# Designing a minibinder against phage tail assembly chaperone G

A tyrosine stands out from one helix of phage tail assembly chaperone G, from Lactobacillales. The site around it takes in the rest of that helix face, a second helix and a glycine-containing loop. Every structure and binding outcome here comes from computation, and none has been measured.

Target sequence: MAISISFKVDGKMNTFKKDDIYFSDNIRAVKHTIVQSKFYNSDDPTPEKYEEMQDDFCEMIADIFNNEFSADQFKRGLSLSSHKKAEEIFTLALGGKVKKDEKEKK

Starting minibinder, 76 residues: SEETIERLREIYEETLNLSEEELEEYGDNPPAFYLVINLMYQRAEGNFGAKREIARAAERAGNVRELKEIFEELLQ

This is the structural model for those sequences.
Amino acid sequence: MAISISFKVDGKMNTFKKDDIYFSDNIRAVKHTIVQSKFYNSDDPTPEKYEEMQDDFCEMIADIFNNEFSADQFKRGLSLSSHKKAEEIFTLALGGKVKKDEKEKK
Amino acid sequence: SEETIERLREIYEETLNLSEEELEEYGDNPPAFYLVINLMYQRAEGNFGAKREIARAAERAGNVRELKEIFEELLQ
Repeated sequence: MAISISFKVDGKMNTFKKDDIYFSDNIRAVKHTIVQSKFYNSDDPTPEKYEEMQDDFCEMIADIFNNEFSADQFKRGLSLSSHKKAEEIFTLALGGKVKKDEKEKK
Repeated sequence: SEETIERLREIYEETLNLSEEELEEYGDNPPAFYLVINLMYQRAEGNFGAKREIARAAERAGNVRELKEIFEELLQ
């Protein structure tokens, strides 16, 4: 399942590609889901805690792409359009959008 | 709060309103658990209260069946 993502690095659009999503990517995405849940369950959701959660999201995306870019490069270059694609990659890493597994999306 | 409860009902209908057959297929399936949580967060959109209730349920649940049961109790 080939995936790609595009964002700016040093003012220039770059496209990064990956040939498939592997089991290690699934594990990394599960870890981020736990981080996400800890944030939303917090009684004191500060901007610093929000940033920590989003930093982990960016680390997850970088890890999925074999660290061909850093989480910081991704964070700085991320556009709103790239955000939607990153969310899709997160869902795919968790096992979503497999056509014969339509029930899993529910 | 009333808007949040309405959003949670929508989330339940779209993600957790599963038949017994569907639950047996996914209810004890660990990969399905985190995928369903992700889909629930997406459908909560900008509703922080809904996301908080999803997170609280996810902390208590170990599978999709338990998630469904917790939400049903919440939405009584």

The tyrosine is target Y40, and the binder initially meets it with Y41 from helix 3 and with K51 and A55 from helix 4. Below, target residues are always labelled as such, and all others belong to the binder. Each variant is built on the running best, which begins as the starting design. Its substitutions carry forward only if it comes out ahead.

## The rim and the face of helix 3

Problem 1. Predict the consequence of Y26R for target engagement.

Solution. Stronger engagement is predicted, and R26 carries forward. Y26, in helix 2, only grazes target E104, and arginine finds no lasting partner. The pose shifts, however, and F48 gains packing against target F39, so the benefit may be indirect.

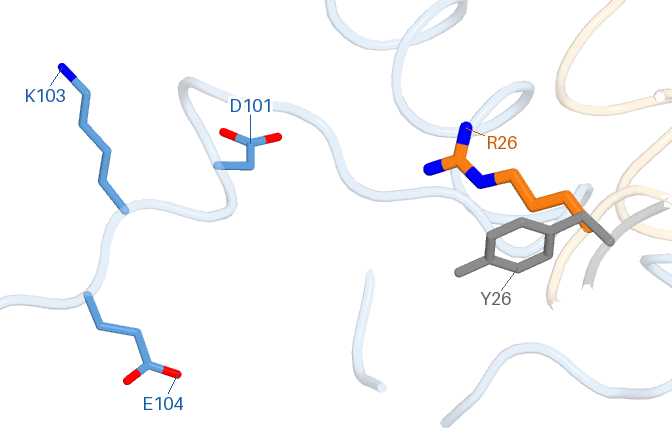
Y26R near target D101, K103 and E104, with the old side chain gray, the new one orange and target residues blue. In every panel, a dashed line is a polar contact in that particular model; the text follows the consensus of the predictions, so the two can differ.

Problem 2. If the running best acquires Y34N, which way does predicted binding move?

Solution. Sharply downward, most likely. Y34, in helix 3, lies across target V30, T33 and I34. Asparagine keeps the first two but loses the isoleucine, and is probably too small and polar to cover this largely nonpolar patch.

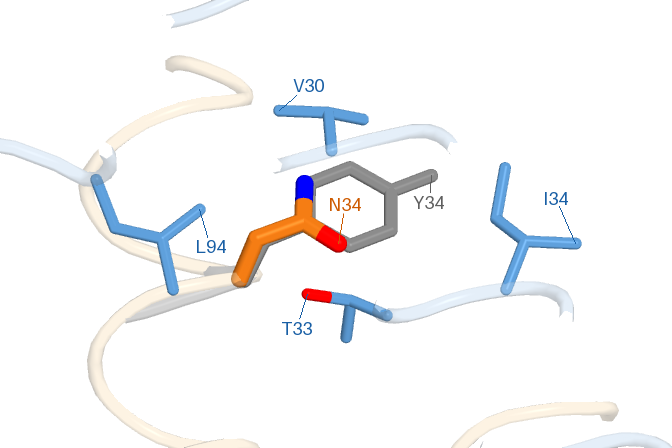
Y34N with target V30, T33, I34 and L94.

Problem 3. Sort L35V into one of three predicted bins: stronger binder, weaker binder or no change.

Solution. No change is expected, so leucine stays. L35, in helix 3, rests on target L94 and G96. Valine keeps both and adds target G95, while Y41 loses its packing against target S37. A smaller branched hydrocarbon apparently serves about as well.

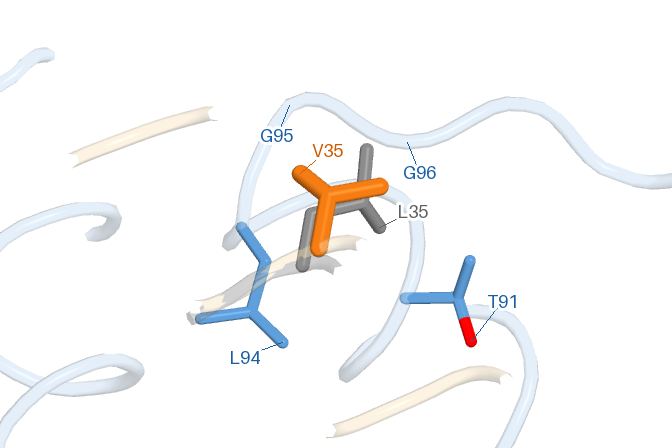
L35V with target T91, L94, G95 and G96.

Problem 4. How does N38E/Y41F stack up against the running best on modelled binding?

Solution. Roughly level, and neither helix 3 substitution is kept. Glutamate trades the hydrogen bond from N38 to target T91 for one to target Q36, keeps target L94 and adds target F90. Phenylalanine gives up the hydrogen bond to target S37 but still lies against target Q36, S37 and Y40. The effects may be small, or they may cancel.

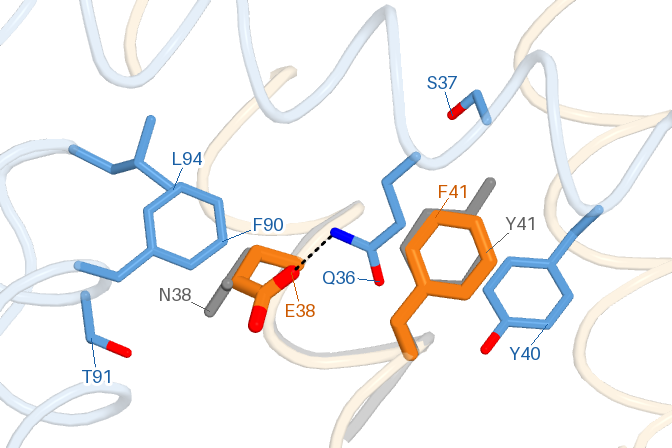
N38E/Y41F with target Q36, S37, Y40, F90, T91 and L94.

Problem 5. Predict what L35A/F48A does to target engagement.

Solution. Much weaker engagement is expected. A35 holds target L94 but no longer reaches target G96. In helix 4, removing the F48 ring ends its packing against target F39, Y40 and P45, and K51 also loses its hydrogen bond to target Y40. N38 gains target F90, but lost nonpolar contact at either substituted position probably outweighs that.

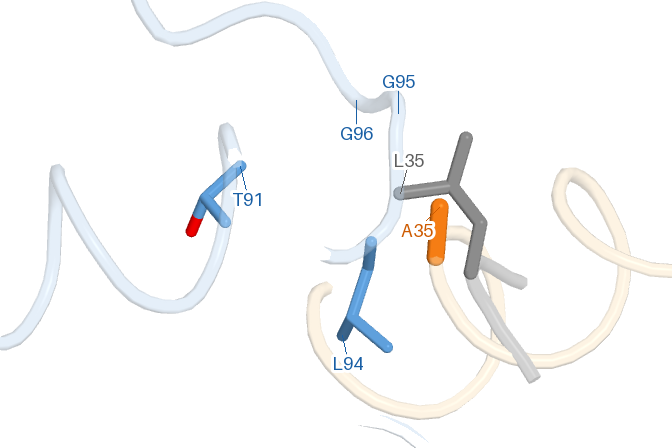
L35A with target T91, L94, G95 and G96.

## Helix 4 and the surroundings of target Y40

Problem 6. Suppose the running best acquires R26Y/A55F. Where does modelled binding go?

Solution. Upward, most likely, and both substitutions carry forward. Position 26 has no stable contact either way. A55, in helix 4, touches target S37, Y40 and N41, whereas F55 covers target Q36, S37 and Y40 and hydrogen-bonds through its backbone to target N41.

Elsewhere, L35 gains target G95, N38 packs against target T91, and R52 bonds to the backbone of target Y40. I37 loosens from target T33, and Y41 loses target Q36 and its bond to target S37. The new ring plausibly fills spare room, though it is not tested alone.

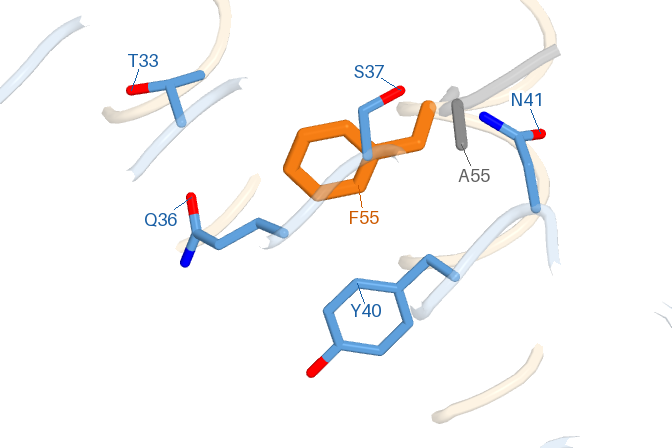
A55F with target T33, Q36, S37, Y40 and N41.

Problem 7. Is Q42M/F55W predicted to be a stronger binder, a weaker binder or no different?

Solution. A far weaker binder is predicted, with no reliable pose. Methionine cannot replace the hydrogen bond from Q42, in helix 3, to target T91, and tryptophan may be too bulky for the space F55 occupies. Either could be responsible.

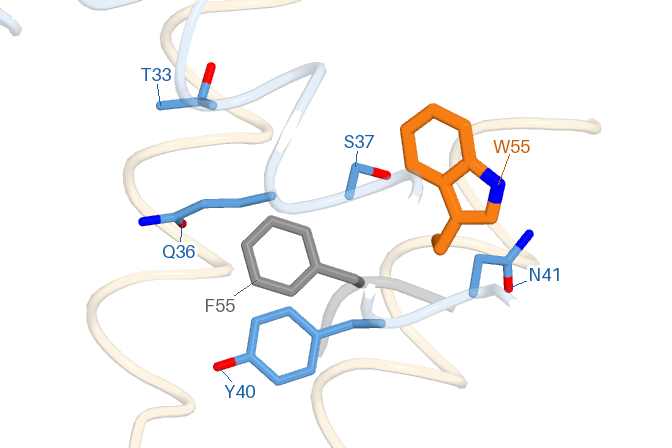
F55W with target T33, Q36, S37, Y40 and N41.

Problem 8. How does L39S/F48Y compare with the running best on computed binding?

Solution. Far behind it. Y48 keeps target Y40 but loses target F39 and P45, perhaps because its hydroxyl suits that nonpolar corner poorly. Serine removes the light touch of L39, in helix 3, on target T91. Y41 gains a hydrogen bond to target Y40, but L35 and N38 lose packing against target L94 and T91, respectively. The two substitutions' effects cannot be separated.

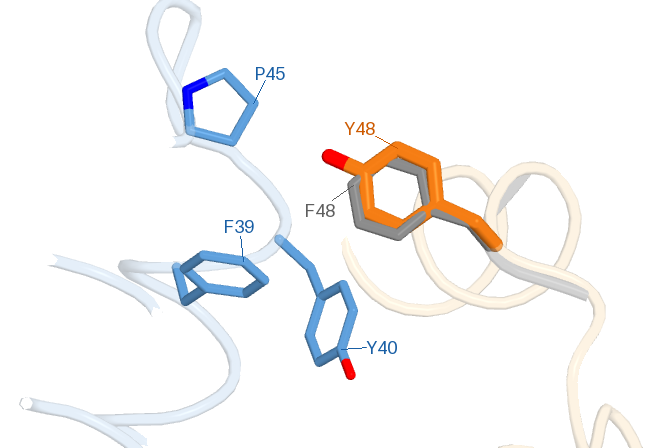
F48Y with target F39, Y40 and P45.

## Across helices 3 and 4

Problem 9. Predict the effect of L39Y on target engagement.

Solution. Engagement is predicted to stay about the same, so L39 remains. Where leucine only brushes target T91, tyrosine packs against it and hydrogen-bonds to the backbone of target K97. The contacts do not explain why this brings no gain.

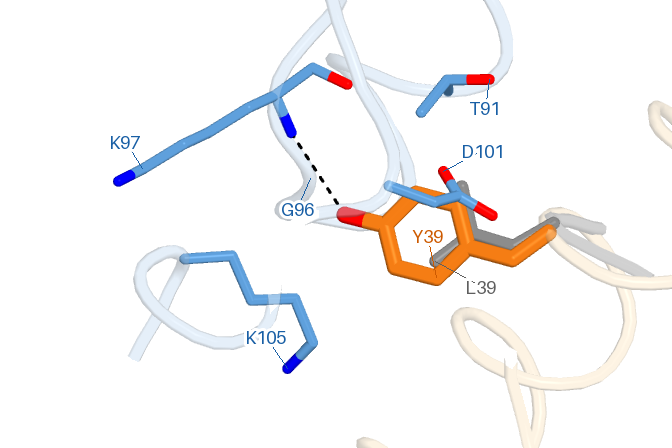
L39Y with target T91, G96, K97, D101 and K105.

Problem 10. With L35H/I37N/F55Q added, which direction does predicted binding take?

Solution. Steeply downward, and the binder cannot be placed with confidence. In the running best, L35 covers target L94, G95 and G96, I37 in helix 3 skims target T33, and F55 lies against the target helix. Making all three polar probably sacrifices hydrophobic burial.

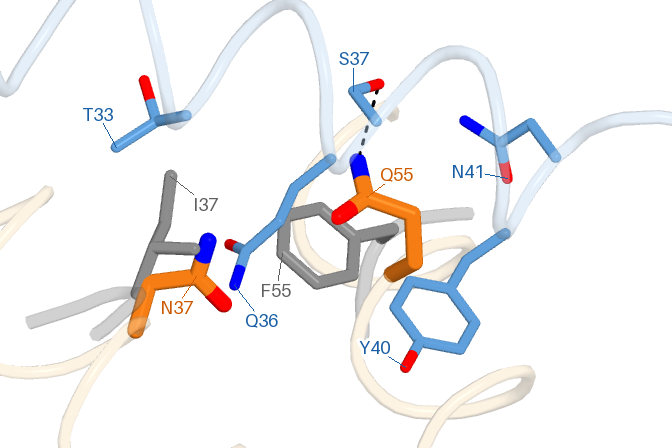
I37N/F55Q with target T33, Q36, S37, Y40 and N41.

Problem 11. Assign V36K to a predicted bin: stronger, weaker or unchanged binding.

Solution. Much weaker binding is computed. Neither valine nor lysine holds a steady target contact from this helix 3 position, so the contacts leave the result unexplained.

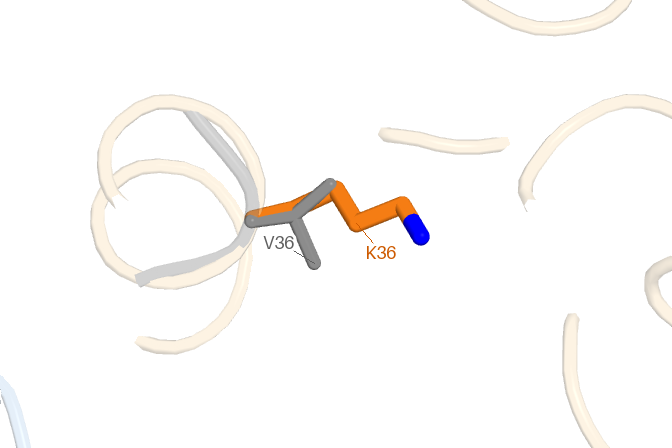
V36K, with no target residue close enough to draw.

Problem 12. Where does E14M/L39G/F55V stand against the running best on modelled binding?

Solution. Far behind, without a dependable pose. E14, in helix 1, has no regular target partner, and L39 has only marginal contact with target T91. Glycine may destabilize helix 3, and valine may cover too little of the surface under F55, but neither explanation is isolated.

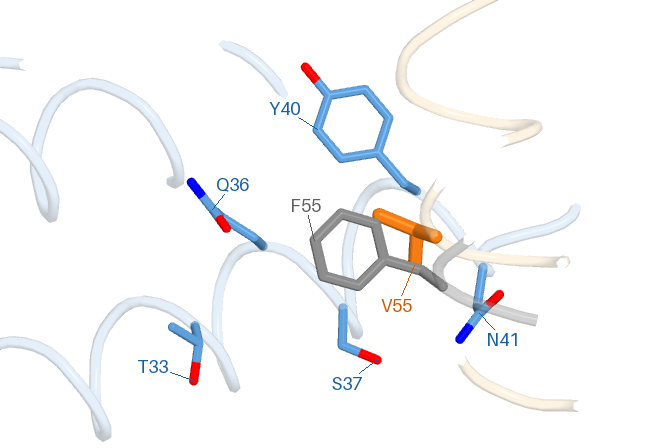
F55V with target T33, Q36, S37, Y40 and N41.

Problem 13. Predict how target engagement responds to R52E/E59A.

Solution. Far weaker engagement is expected, and no trustworthy pose emerges. Both positions lie in helix 4. R52 leans on target Y40 and hydrogen-bonds to the backbones of target Y40 and S42, while E59 just reaches target N41. Glutamate is shorter than arginine and cannot donate such bonds, a plausible cause, although E59A may contribute.

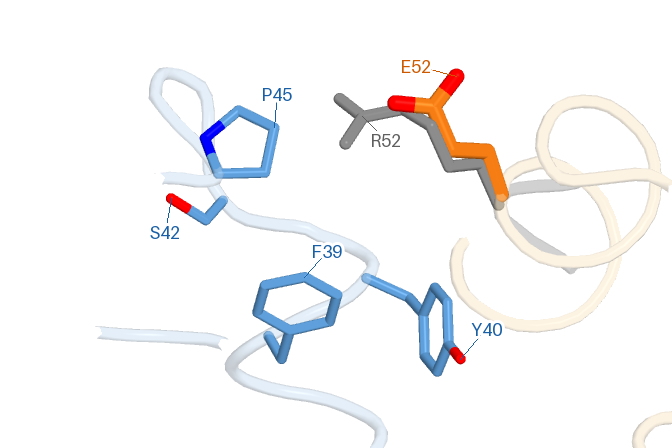
R52E, overlaid on the earlier design's pose, with target F39, Y40, S42 and P45.

Problem 14. If the running best takes on Y34V/I37T/R52Y, which way does computed binding move?

Solution. A long way down, with the placement left uncertain. The variant removes the ring over target V30 and T33, puts a more polar residue beside target T33, and replaces the arginine that bonds to the target backbone. Earlier variants cast suspicion on positions 34 and 52, without settling the matter here.

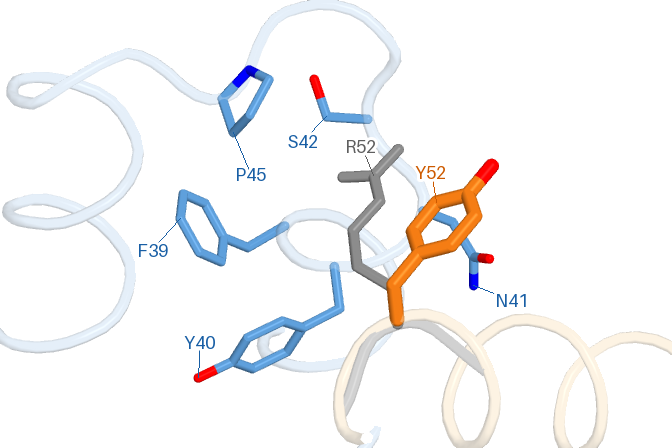
R52Y, overlaid on the earlier design's pose, with target F39, Y40, N41, S42 and P45.

Problem 15. Classify L35I/F55A by expected binding: stronger, weaker or unchanged.

Solution. Much weaker binding is expected. Isoleucine keeps target L94 and G95 but misses target G96. Alanine loses target Q36 and the backbone bond to target N41. The pose shifts: Y41 and K51 recover earlier contacts, including hydrogen bonds to target S37 and Y40, while N38 and R52 lose packing against target T91 and Y40, respectively. Both replacements are nonpolar, which suggests that size or shape matters too.

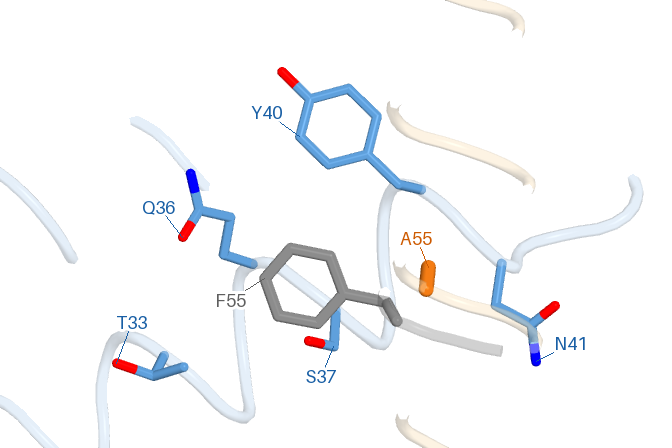
F55A with target T33, Q36, S37, Y40 and N41.

## Helix 3 and the target's glycine loop and tail

Problem 16. How does V36K/L39Y/Y41F stack up against the running best on predicted binding?

Solution. Ahead of it, and all three substitutions carry forward. K36 hydrogen-bonds to the backbone of target K106, where valine has no partner. Y39 turns a glancing contact with target T91 into packing and bonds to the backbone of target K97. F41 rests on target Y40, as tyrosine does.

Alone, V36K fares far worse and L39Y is level, and Y41F is level when paired with N38E. The gain therefore seems to depend on the combination. Perhaps Y39 steadies the target's tail within reach of K36.

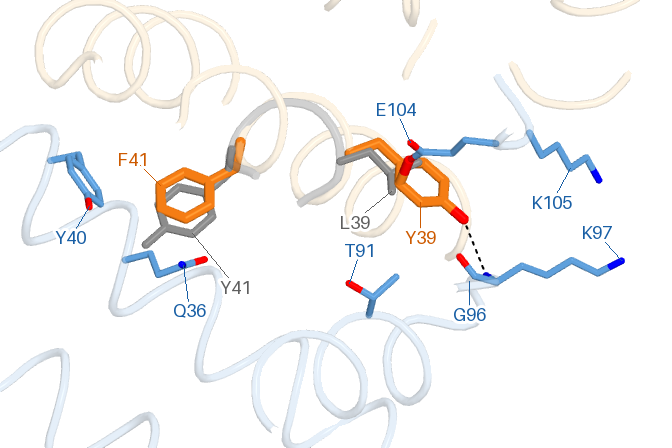
L39Y/Y41F with target Q36, Y40, T91, G96, K97, E104 and K105.

Problem 17. Predict the consequence of L35A/K51A for target engagement.

Solution. Greatly weakened engagement is predicted, with no convincing pose. The alanines shorten the leucine over target L94, G95 and G96 and the helix 4 lysine alongside target Y40. Lost packing is a likely cause, but neither substitution is tested singly.

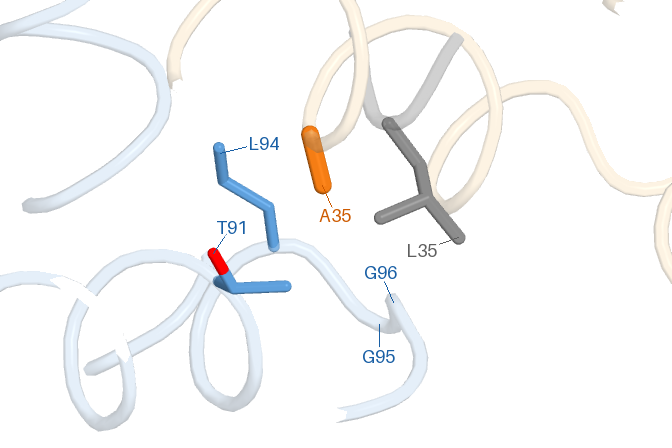
L35A with target T91, L94, G95 and G96.

Problem 18. Imagine the running best with L35Y. Which way does modelled binding move?

Solution. Sharply downward, and the binder finds no reliable placement. Leucine lies against target L94, G95 and G96. Because glycines have no side chains, it sits close to the target backbone, where a long, rigid ring probably fits badly.

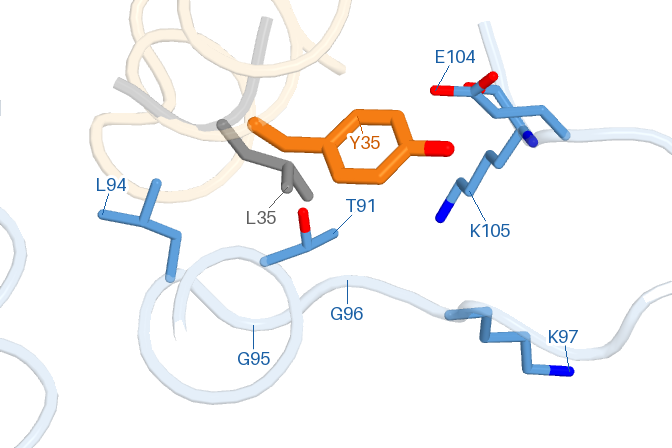
L35Y, overlaid on the earlier design's pose, with target T91, L94, G95, G96, K97, E104 and K105.

Problem 19. Sort L35F/I37T by predicted binding: stronger, weaker or no change.

Solution. Far weaker binding is predicted, and the pose is again uncertain. Phenylalanine replaces the leucine against the glycine loop without adding a hydroxyl, hinting that the ring itself is the difficulty. Threonine, a poorer helix former than isoleucine, may also do harm beside target T33.

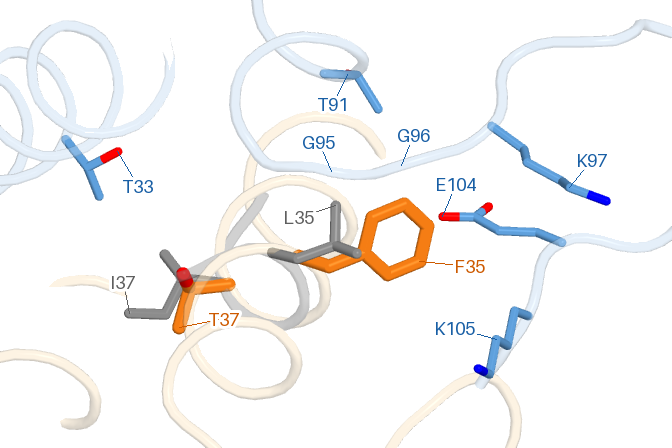
L35F/I37T, overlaid on the earlier design's pose, with target T33, T91, G95, G96, K97, E104 and K105.

## The whole interface

The best design is the variant from Problem 16, which is predicted to bind far better than the start. It carries V36K/L39Y/Y41F/A55F, with position 26 back at tyrosine.

Final sequence: SEETIERLREIYEETLNLSEEELEEYGDNPPAFYLKINYMFQRAEGNFGAKREIFRAAERAGNVRELKEIFEELLQ

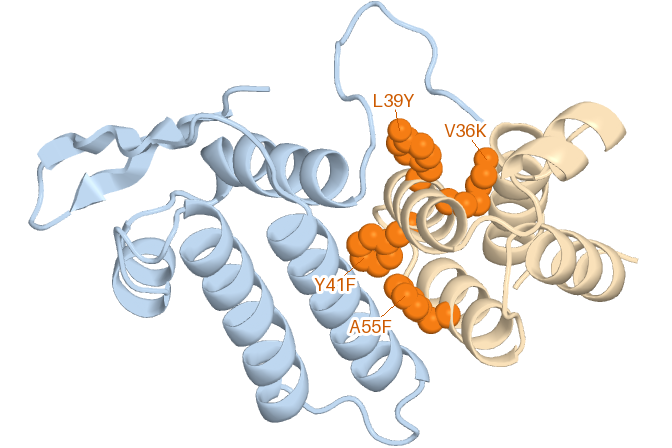
The final complex, with the target pale blue, the binder pale orange and side chains that differ from the start as orange spheres.

The predictions favor a binder that surrounds target Y40 with rings and long basic side chains, here F41, F48, F55, K51 and R52. F48 extends to target F39 and P45, F55 covers target Q36 and S37, and R52 bonds to the target backbone. E59 and the backbones of F55 and R56 add hydrogen bonds to target N41.

Along helix 3, they favor tyrosine at 34 over target V30 and T33, and a medium aliphatic side chain at 35 against the glycine loop. Leucine fills that role, with valine level in an earlier design. N38 and Q42 supply hydrogen bonds to target T91. K36 and Y39 reach the backbone of the target's tail and are favored as a set with F41, while N17 and L18 also meet target K106.

The predictions argue most directly against asparagine at 34, tyrosine at 35 and V36K on its own. With less certainty, since these come in combinations, they also disfavor alanine, isoleucine, histidine or phenylalanine at 35, polar residues at 37, and the replacements tried for F48, R52 and F55.